# Reshaping a nanobody against a rhodanese-like protein

The target, a rhodanese-like domain-containing protein from Ruoffia: MHKNIDITSFYQKANSESLIILDVRDTDEYEMGHVPNAINIPLDSLPKHTLALNEDETYYIICKTGKRAEKACHFLSEHGFKAICVEDGTQNWPGQLEHSNDFTVLL

The starting nanobody: EVQLVESGGGLVQTGDSLRLSCAASGSIFGIIAAAWFRQAPGKQRELVARVWITGNEYYADFAKVRFTISRDTAKQTVYLQMSSLRPEDTAVYYCAVFTTPPDYWGQGTQVTVSS

In silico complex, binder last:
Amino acid sequence: MHKNIDITSFYQKANSESLIILDVRDTDEYEMGHVPNAINIPLDSLPKHTLALNEDETYYIICKTGKRAEKACHFLSEHGFKAICVEDGTQNWPGQLEHSNDFTVLL
Amino acid sequence: EVQLVESGGGLVQTGDSLRLSCAASGSIFGIIAAAWFRQAPGKQRELVARVWITGNEYYADFAKVRFTISRDTAKQTVYLQMSSLRPEDTAVYYCAVFTTPPDYWGQGTQVTVSS
Repeated sequence: MHKNIDITSFYQKANSESLIILDVRDTDEYEMGHVPNAINIPLDSLPKHTLALNEDETYYIICKTGKRAEKACHFLSEHGFKAICVEDGTQNWPGQLEHSNDFTVLL
Repeated sequence: EVQLVESGGGLVQTGDSLRLSCAASGSIFGIIAAAWFRQAPGKQRELVARVWITGNEYYADFAKVRFTISRDTAKQTVYLQMSSLRPEDTAVYYCAVFTTPPDYWGQGTQVTVSS
């Protein structure tokens, strides 16, 4: 089973701690604006990326409205990962959003 | 076609150090994370260390004190510094780069630690 966190509590926690934030929206949505420090792993691609994850880490899962994040958290919990579903998603993020550099990726 | 090339493996003795390198042959876009895995004969491949593109690092319990993952972005290279090596560290070590499109894997470099 996975846990939930409301967007206001998530915002405060993200500003005080180093969190691992997974944004499960499509890449074009992510590039147009995302929560600072979020990493994009689209929901449909998530099963392909479980090797990058670890059961000892806690992942905060966000999308636009919370619906895709709930699906991702269910999948992750079924596979033994610690996932916290962010309610309300990026549409209600109270801070500024980051925009990714679409063409610049450094190893 | 981008390829990952590992180097730095070899035969060493207990207590020795090794530095593994993983260089990309070209530009990789959409990077989520870079990681080192290892696989000993007859065992499942296991995560050794991973760094998220944001800089957050993870180490397996056996690696937390003795191994360090690092990156040189100018050289497009990921490193694994291994110290205080033990015979149980004997394995093929693989570099991986996870992206939104495909994942990239190296062919592996053998590390053998004799007693």

The site on the target included strand residues Ile20, Ile39, Ile41 and Tyr59, a helix-and-loop stretch from Lys48 to Glu57, and the hydrophobic tail from Phe103 to Leu107. Residues are numbered sequentially along each chain, not by an antibody scheme. All structures and binding effects here were computed, and none was measured.

## CDR2 and the target's strands

Round 1 made the change N56Q, which produced tighter predicted binding. The binder's Asn56 had rested against target Ile20. Glutamine, longer by a methylene, instead hydrogen-bonded to target Ser18 and the backbone of Leu19. That reach probably outweighed the loss of binder Phe29's contact with target Phe103. This variant became the current lead.

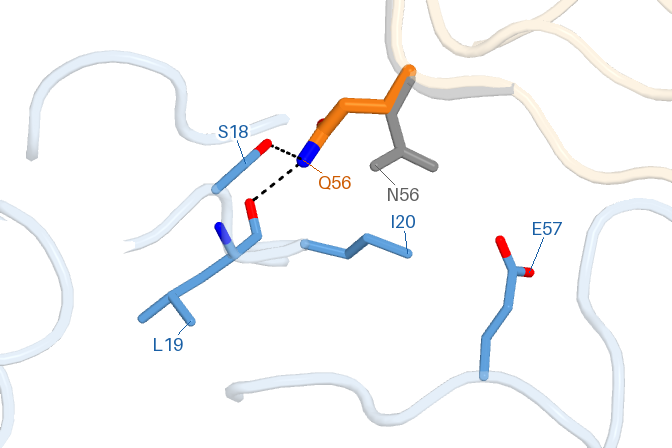
N56Q near target Ser18, Leu19 and Ile20, with the old side chain gray, the new one orange and target residues blue. The close-ups each come from a single predicted structure, whose polar contacts are dashed; the text counts only contacts that most of the models share.

Round 2 assessed G30S, I31V, Y58I and F98D together, and the variant was predicted to bind far less strongly than the current lead. Lacking a hydroxyl, the binder's Ile58 lost tyrosine's hydrogen bonds to target Asn54 and Asp56. Binder Asp98 bonded to target His49 but gave up phenylalanine's packing on Leu51, and binder Arg50 lost its salt bridge to target Glu57. No single change could be blamed.

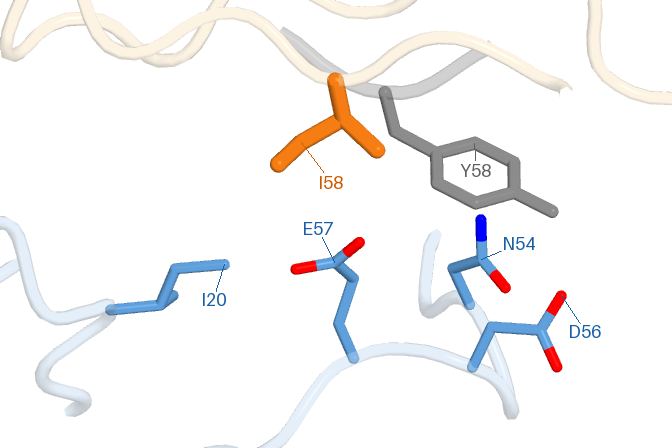
Y58I beside target Asn54, Asp56 and Glu57.

In round 3, according to the prediction, W52F made the binder far worse at holding the target. The binder's Trp52 had lain in a hydrophobic patch of target Ile20, Ile39, Ala52, Leu53 and Tyr59. The smaller ring may have filled it poorly in this version of the loop, but the variant had no reliable docked structure to inspect.

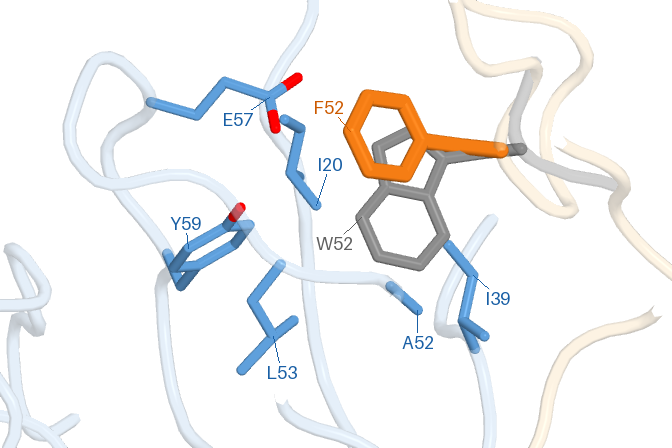
W52F laid onto the earlier pose, among target Ile20, Ile39, Ala52, Leu53 and Tyr59.

The T54N variant of round 4 was predicted to bind about as well as the current lead and was not kept. The binder's new amide replaced packing on target Asn37 with a hydrogen bond to its backbone, while still touching Ile39. Binder Ile32 lost contact with target Ile39, perhaps cancelling any gain.

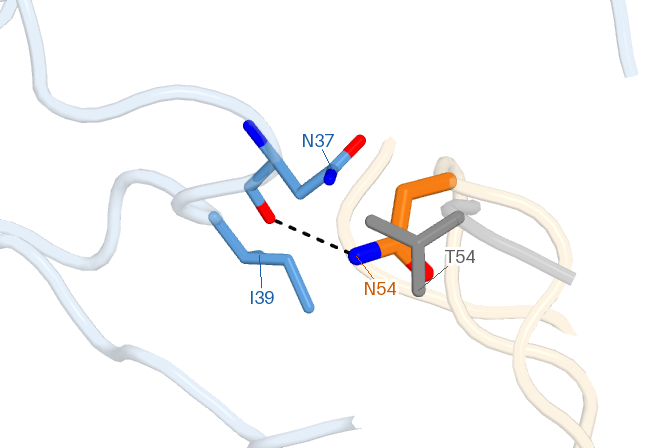
T54N next to target Asn37 and Ile39.

When round 5 combined I31P, I32A, W52R and T54S, predicted affinity fell steeply. No convincing complex emerged. The binder's isoleucines had covered target Leu107, Ile39, Ile41 and His49, and arginine brought a charge to the tryptophan's hydrophobic patch, so several changes could have contributed.

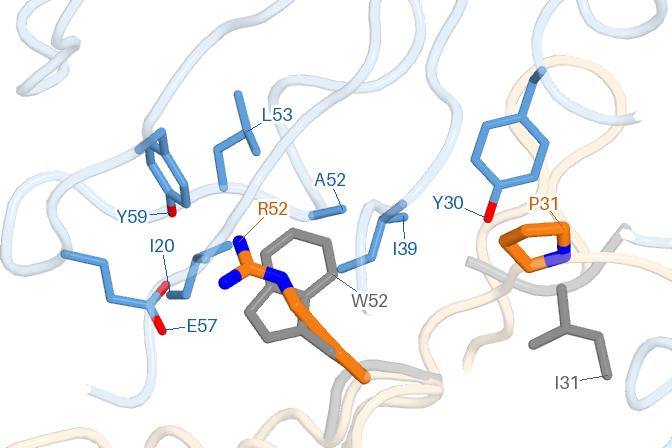
W52R and I31P laid onto the earlier pose, with target Ile20, Ile39, Leu53 and Tyr59.

## CDR1 and CDR3 on the flanks

Round 6 tried G30N, which left predicted binding essentially unaltered. The binder's Gly30 had made no lasting contact, and asparagine only grazed target Thr27 and Glu31, as expected at the rim of an interface. The current lead stood.

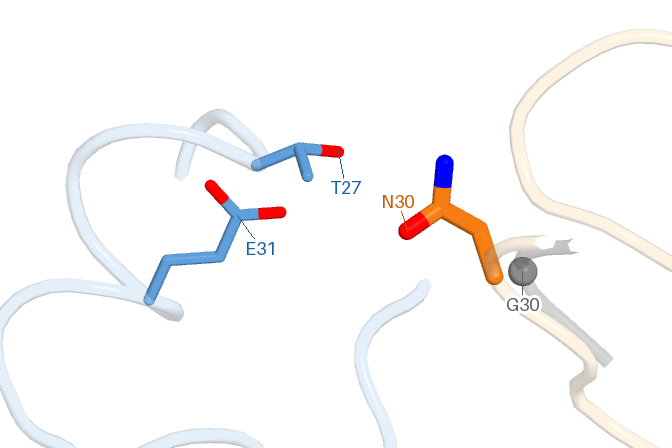
G30N near target Thr27 and Glu31.

Round 7 assessed D103W, and the variant bound less strongly than the current lead in the model. The binder's Asp103 had brushed target Lys48 and His49, whereas tryptophan packed on Leu51 and Ala52. The added contact did not explain the decline, though an acid may simply have suited the lysine and histidine better.

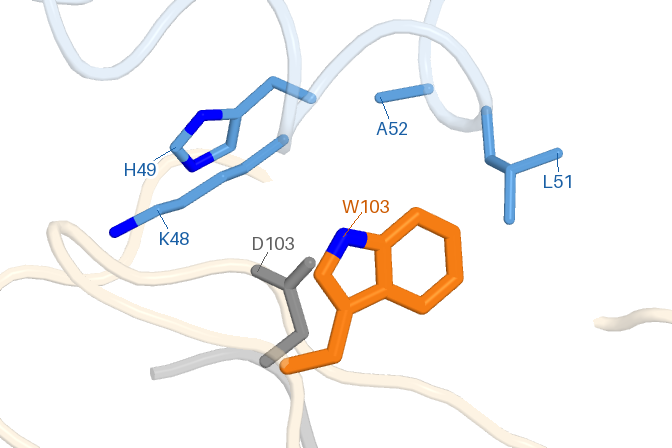
D103W with target Lys48, His49, Leu51 and Ala52.

In round 8, F29Q, I53P, V97Y and T100L together made the binder worse at holding the target, according to the prediction. The binder's Pro53 packed on target Ile39, and Leu100 kept threonine's contact with target Pro42. However, binder Gln29 made no stable contact, Tyr97 lost valine's hold on target Leu107, and Trp52 left target Tyr59. Thinner hydrophobic packing was a plausible cause.

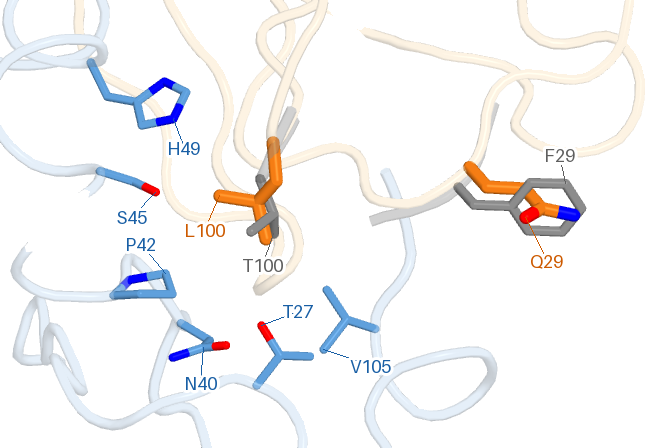
T100L and F29Q, with target Pro42, His49 and Val105.

The I32E variant of round 9 was predicted to bind far worse than the current lead. The binder's Ile32 had packed on target Ile39, Ile41 and His49. Glutamate kept Ile39 and hydrogen-bonded to His49 but lost Ile41, and binder contacts with target Leu107 and Tyr59 also disappeared. One hydrogen bond probably could not repay the cost of stripping water from a charge.

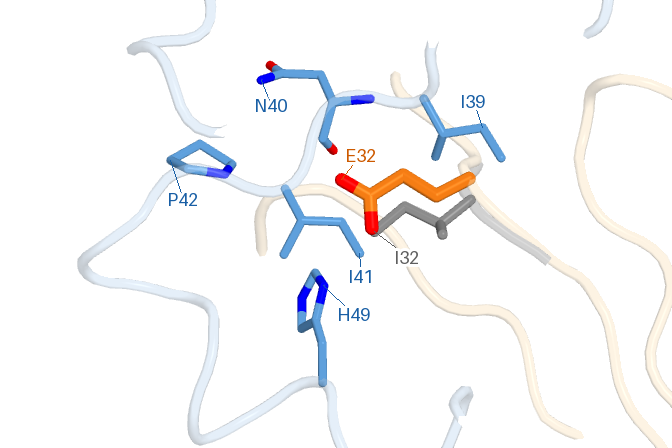
I32E among target Ile39, Ile41 and His49.

## Around target Ile39 and Ala52

With I53V in round 10, predicted affinity was roughly preserved. The binder's Ile53 had only skimmed target Ile39 and Leu106, and the smaller valine settled against Ile39. Either branched side chain seemed adequate, and the current lead kept isoleucine.

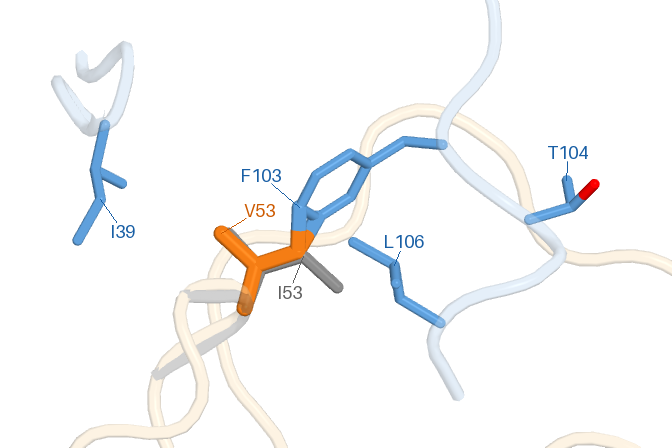
I53V near target Ile39 and Leu106.

Round 11 combined G30N, W52F, T54N and P101A, producing tighter predicted binding and a new current lead. The binder's Phe52 kept tryptophan's partners except target Ala52, against which binder Arg50 now packed instead of hydrogen-bonding. Binder Asn54 bonded to the backbone of target Asn37, and Gln56 added packing on target Ile20. Binder Asn30 stayed peripheral, while Ala101 grazed target Lys48 and His49.

Alone, W52F had been very costly, and G30N and T54N about neutral. The effect of phenylalanine therefore depended on its companions. Replacing proline may have let CDR3 adjust, but P101A was never tested separately.

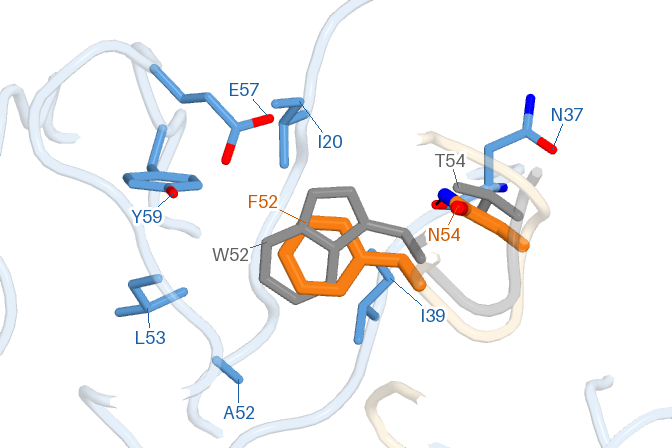
W52F and T54N with target Ile20, Asn37, Ile39, Leu53 and Tyr59.

Round 12 assessed I28T, Y58F, F98D and D103F, and the variant was predicted to bind far less strongly than the current lead. Its placement was uncertain. The changes removed the binder's Tyr58 hydroxyl near target Asp56, its Phe98 ring on target Leu51 and Ala52, and its Asp103 carboxylate, which by now hydrogen-bonded to target His49. Any of these losses could have mattered.

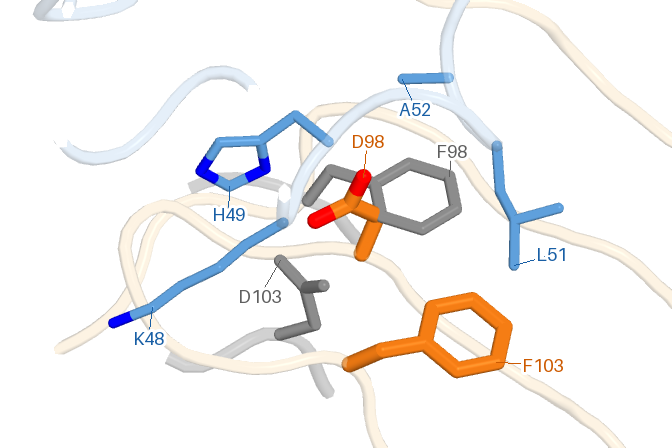
F98D and D103F near target Lys48, His49, Leu51 and Ala52.

In round 13, N30L, A33F, F52I and Q56F made the binder far worse at holding the target in the prediction. No dependable binding arrangement was found. The binder lost both its aromatic ring at position 52 and the Gln56 amide that had bonded to target Leu19, so greater hydrophobicity may have come at the expense of fit.

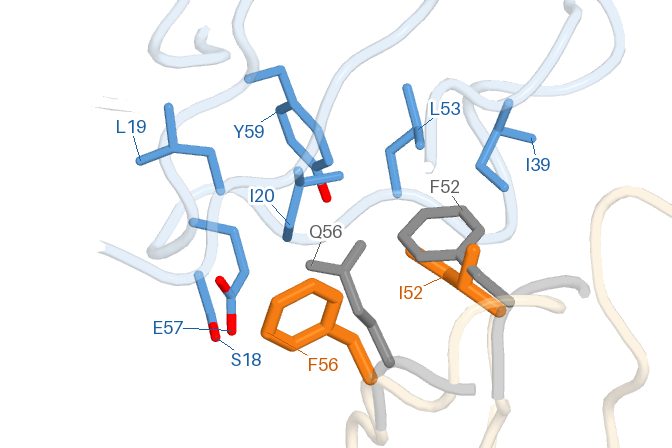
F52I and Q56F with target Leu19, Ile20, Ile39 and Tyr59.

## From target His49 to Glu57

The I32L variant of round 14 was predicted to bind worse than the current lead. The binder's leucine touched target Ile41 and His49 just as isoleucine had, so the contacts offered no explanation. Isoleucine's branch nearer the backbone may have fitted better.

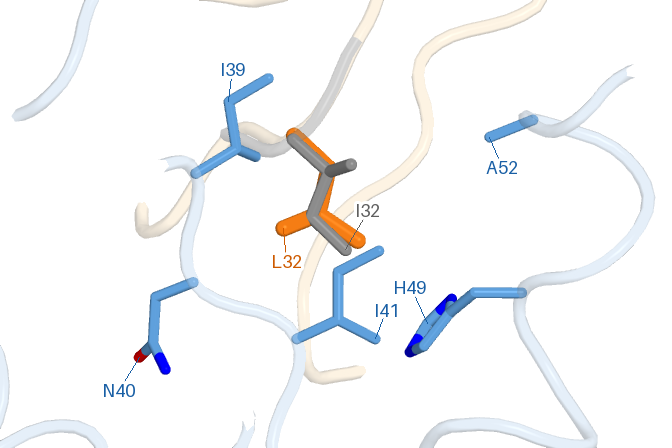
I32L beside target Ile41 and His49.

When round 15 introduced A33R, predicted affinity dropped sharply. The binder's Ala33 had sat just within reach of target Ala52, and the variant could not be docked with confidence. There was probably little room for a long, charged side chain.

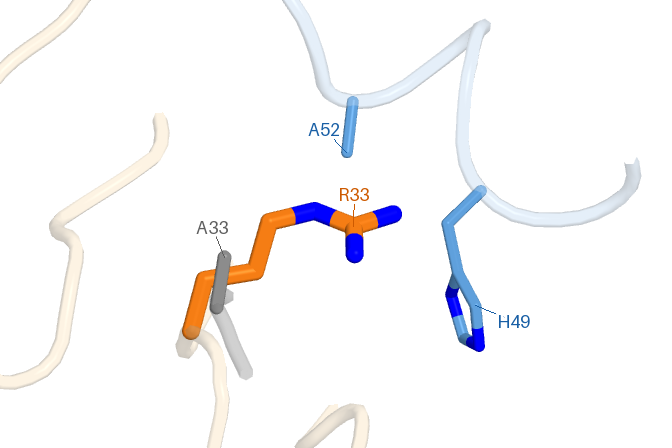
A33R near target His49 and Ala52.

Round 16 made N30G, F52W, Q56N and A101P, which produced much weaker predicted binding. These reversions left only Asn54 different from the starting binder. Its Trp52 regained target Ala52, but Asn56 lost the bond to target Leu19 and merely brushed Ser18 and Ile20. This agreed with round 1 on glutamine's value, without isolating it.

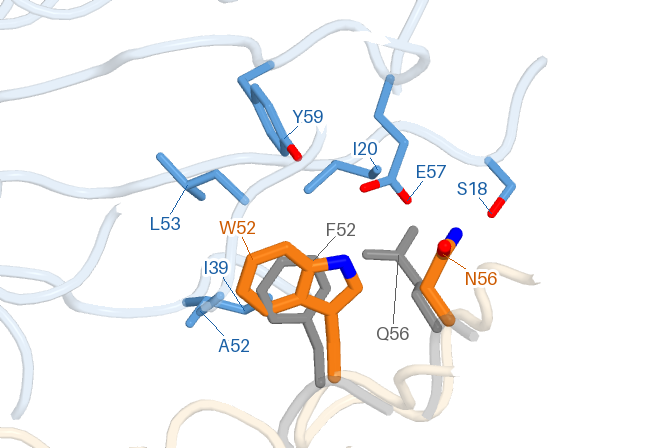
F52W and Q56N with target Ser18, Ile20, Ile39 and Ala52.

Round 17 assessed N30D, I32T, N54Y and T100S, and the variant bound far less strongly than the current lead in the model. The binder's Ser100 gained hydrogen bonds to target Thr27 and Ser45. However, binder Asp30 put a negative charge near target Glu31, Thr32 traded target Ile41 and His49 for Ile39, and the bonds to the target backbone at Asn37 and Leu19 vanished. Those costs apparently dominated.

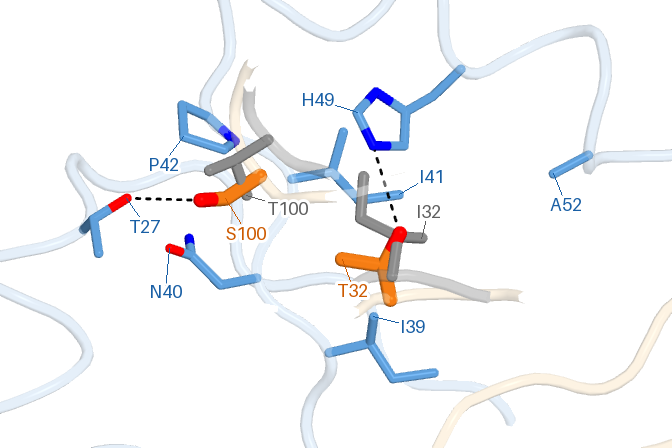
T100S and I32T with target Thr27, Ile39, Ile41, Pro42 and His49.

In round 18, I53M, Q56Y, Y58K and D103S were predicted to make the binder far worse at holding the target. The model gave no trustworthy complex. Binder residues that had hydrogen-bonded to target Leu19, Asp56 and His49 were all replaced, and the nearby target acids were evidently not enough for Lys58 to compensate.

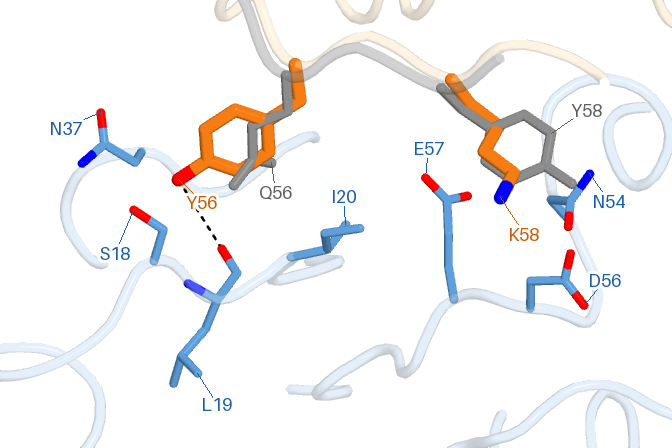
Q56Y and Y58K with target Leu19, Ile20, Asp56 and Glu57.

## What the interface favored

The best design came from round 11 and carried G30N, W52F, T54N, N56Q and P101A. It had a confidently modelled interface and was predicted to bind far better than the starting nanobody.

Its sequence: EVQLVESGGGLVQTGDSLRLSCAASGSIFNIIAAAWFRQAPGKQRELVARVFINGQEYYADFAKVRFTISRDTAKQTVYLQMSSLRPEDTAVYYCAVFTTAPDYWGQGTQVTVSS

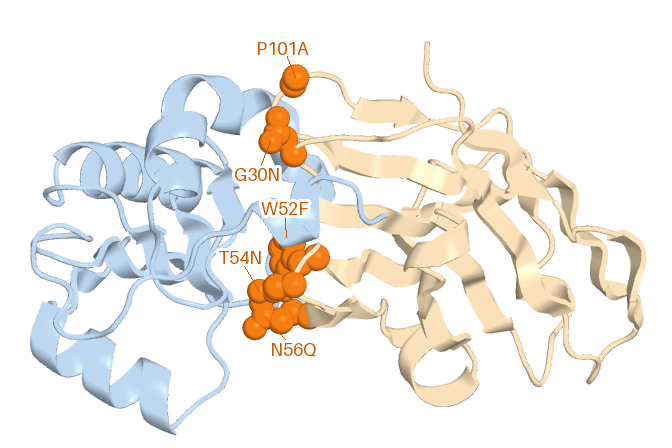
The whole final complex, with the target pale blue, the binder pale orange and side chains differing from the start as orange spheres.

The predictions favored a hydrophobic center with well-placed polar groups around it. Binder position 52 suited an aromatic ring against target Ile20, Ile39, Leu53 and Tyr59, with phenylalanine succeeding only alongside its round 11 companions. Position 32 preferred isoleucine against target Ile41 and His49, and position 56 preferred glutamine, which reached the target backbone at Leu19.

The best model also placed binder Phe98 on target Leu51 and Ala52, and binder Ile31 and Val97 on the target's tail. Binder Arg50, Tyr58 and Asp103 paired with target Glu57, Asp56 and His49, respectively. Of these binder residues, only Asp103 was changed alone, so the case for keeping the others is less direct.

Binder positions 30, 53 and 54 tolerated modest changes. The predictions argued against glutamate or even leucine at 32, arginine at 33, tryptophan at 103 and, more tentatively, an acid facing target Glu31. They favored judging changes in combination, since neither a new contact nor a result in isolation guaranteed the outcome.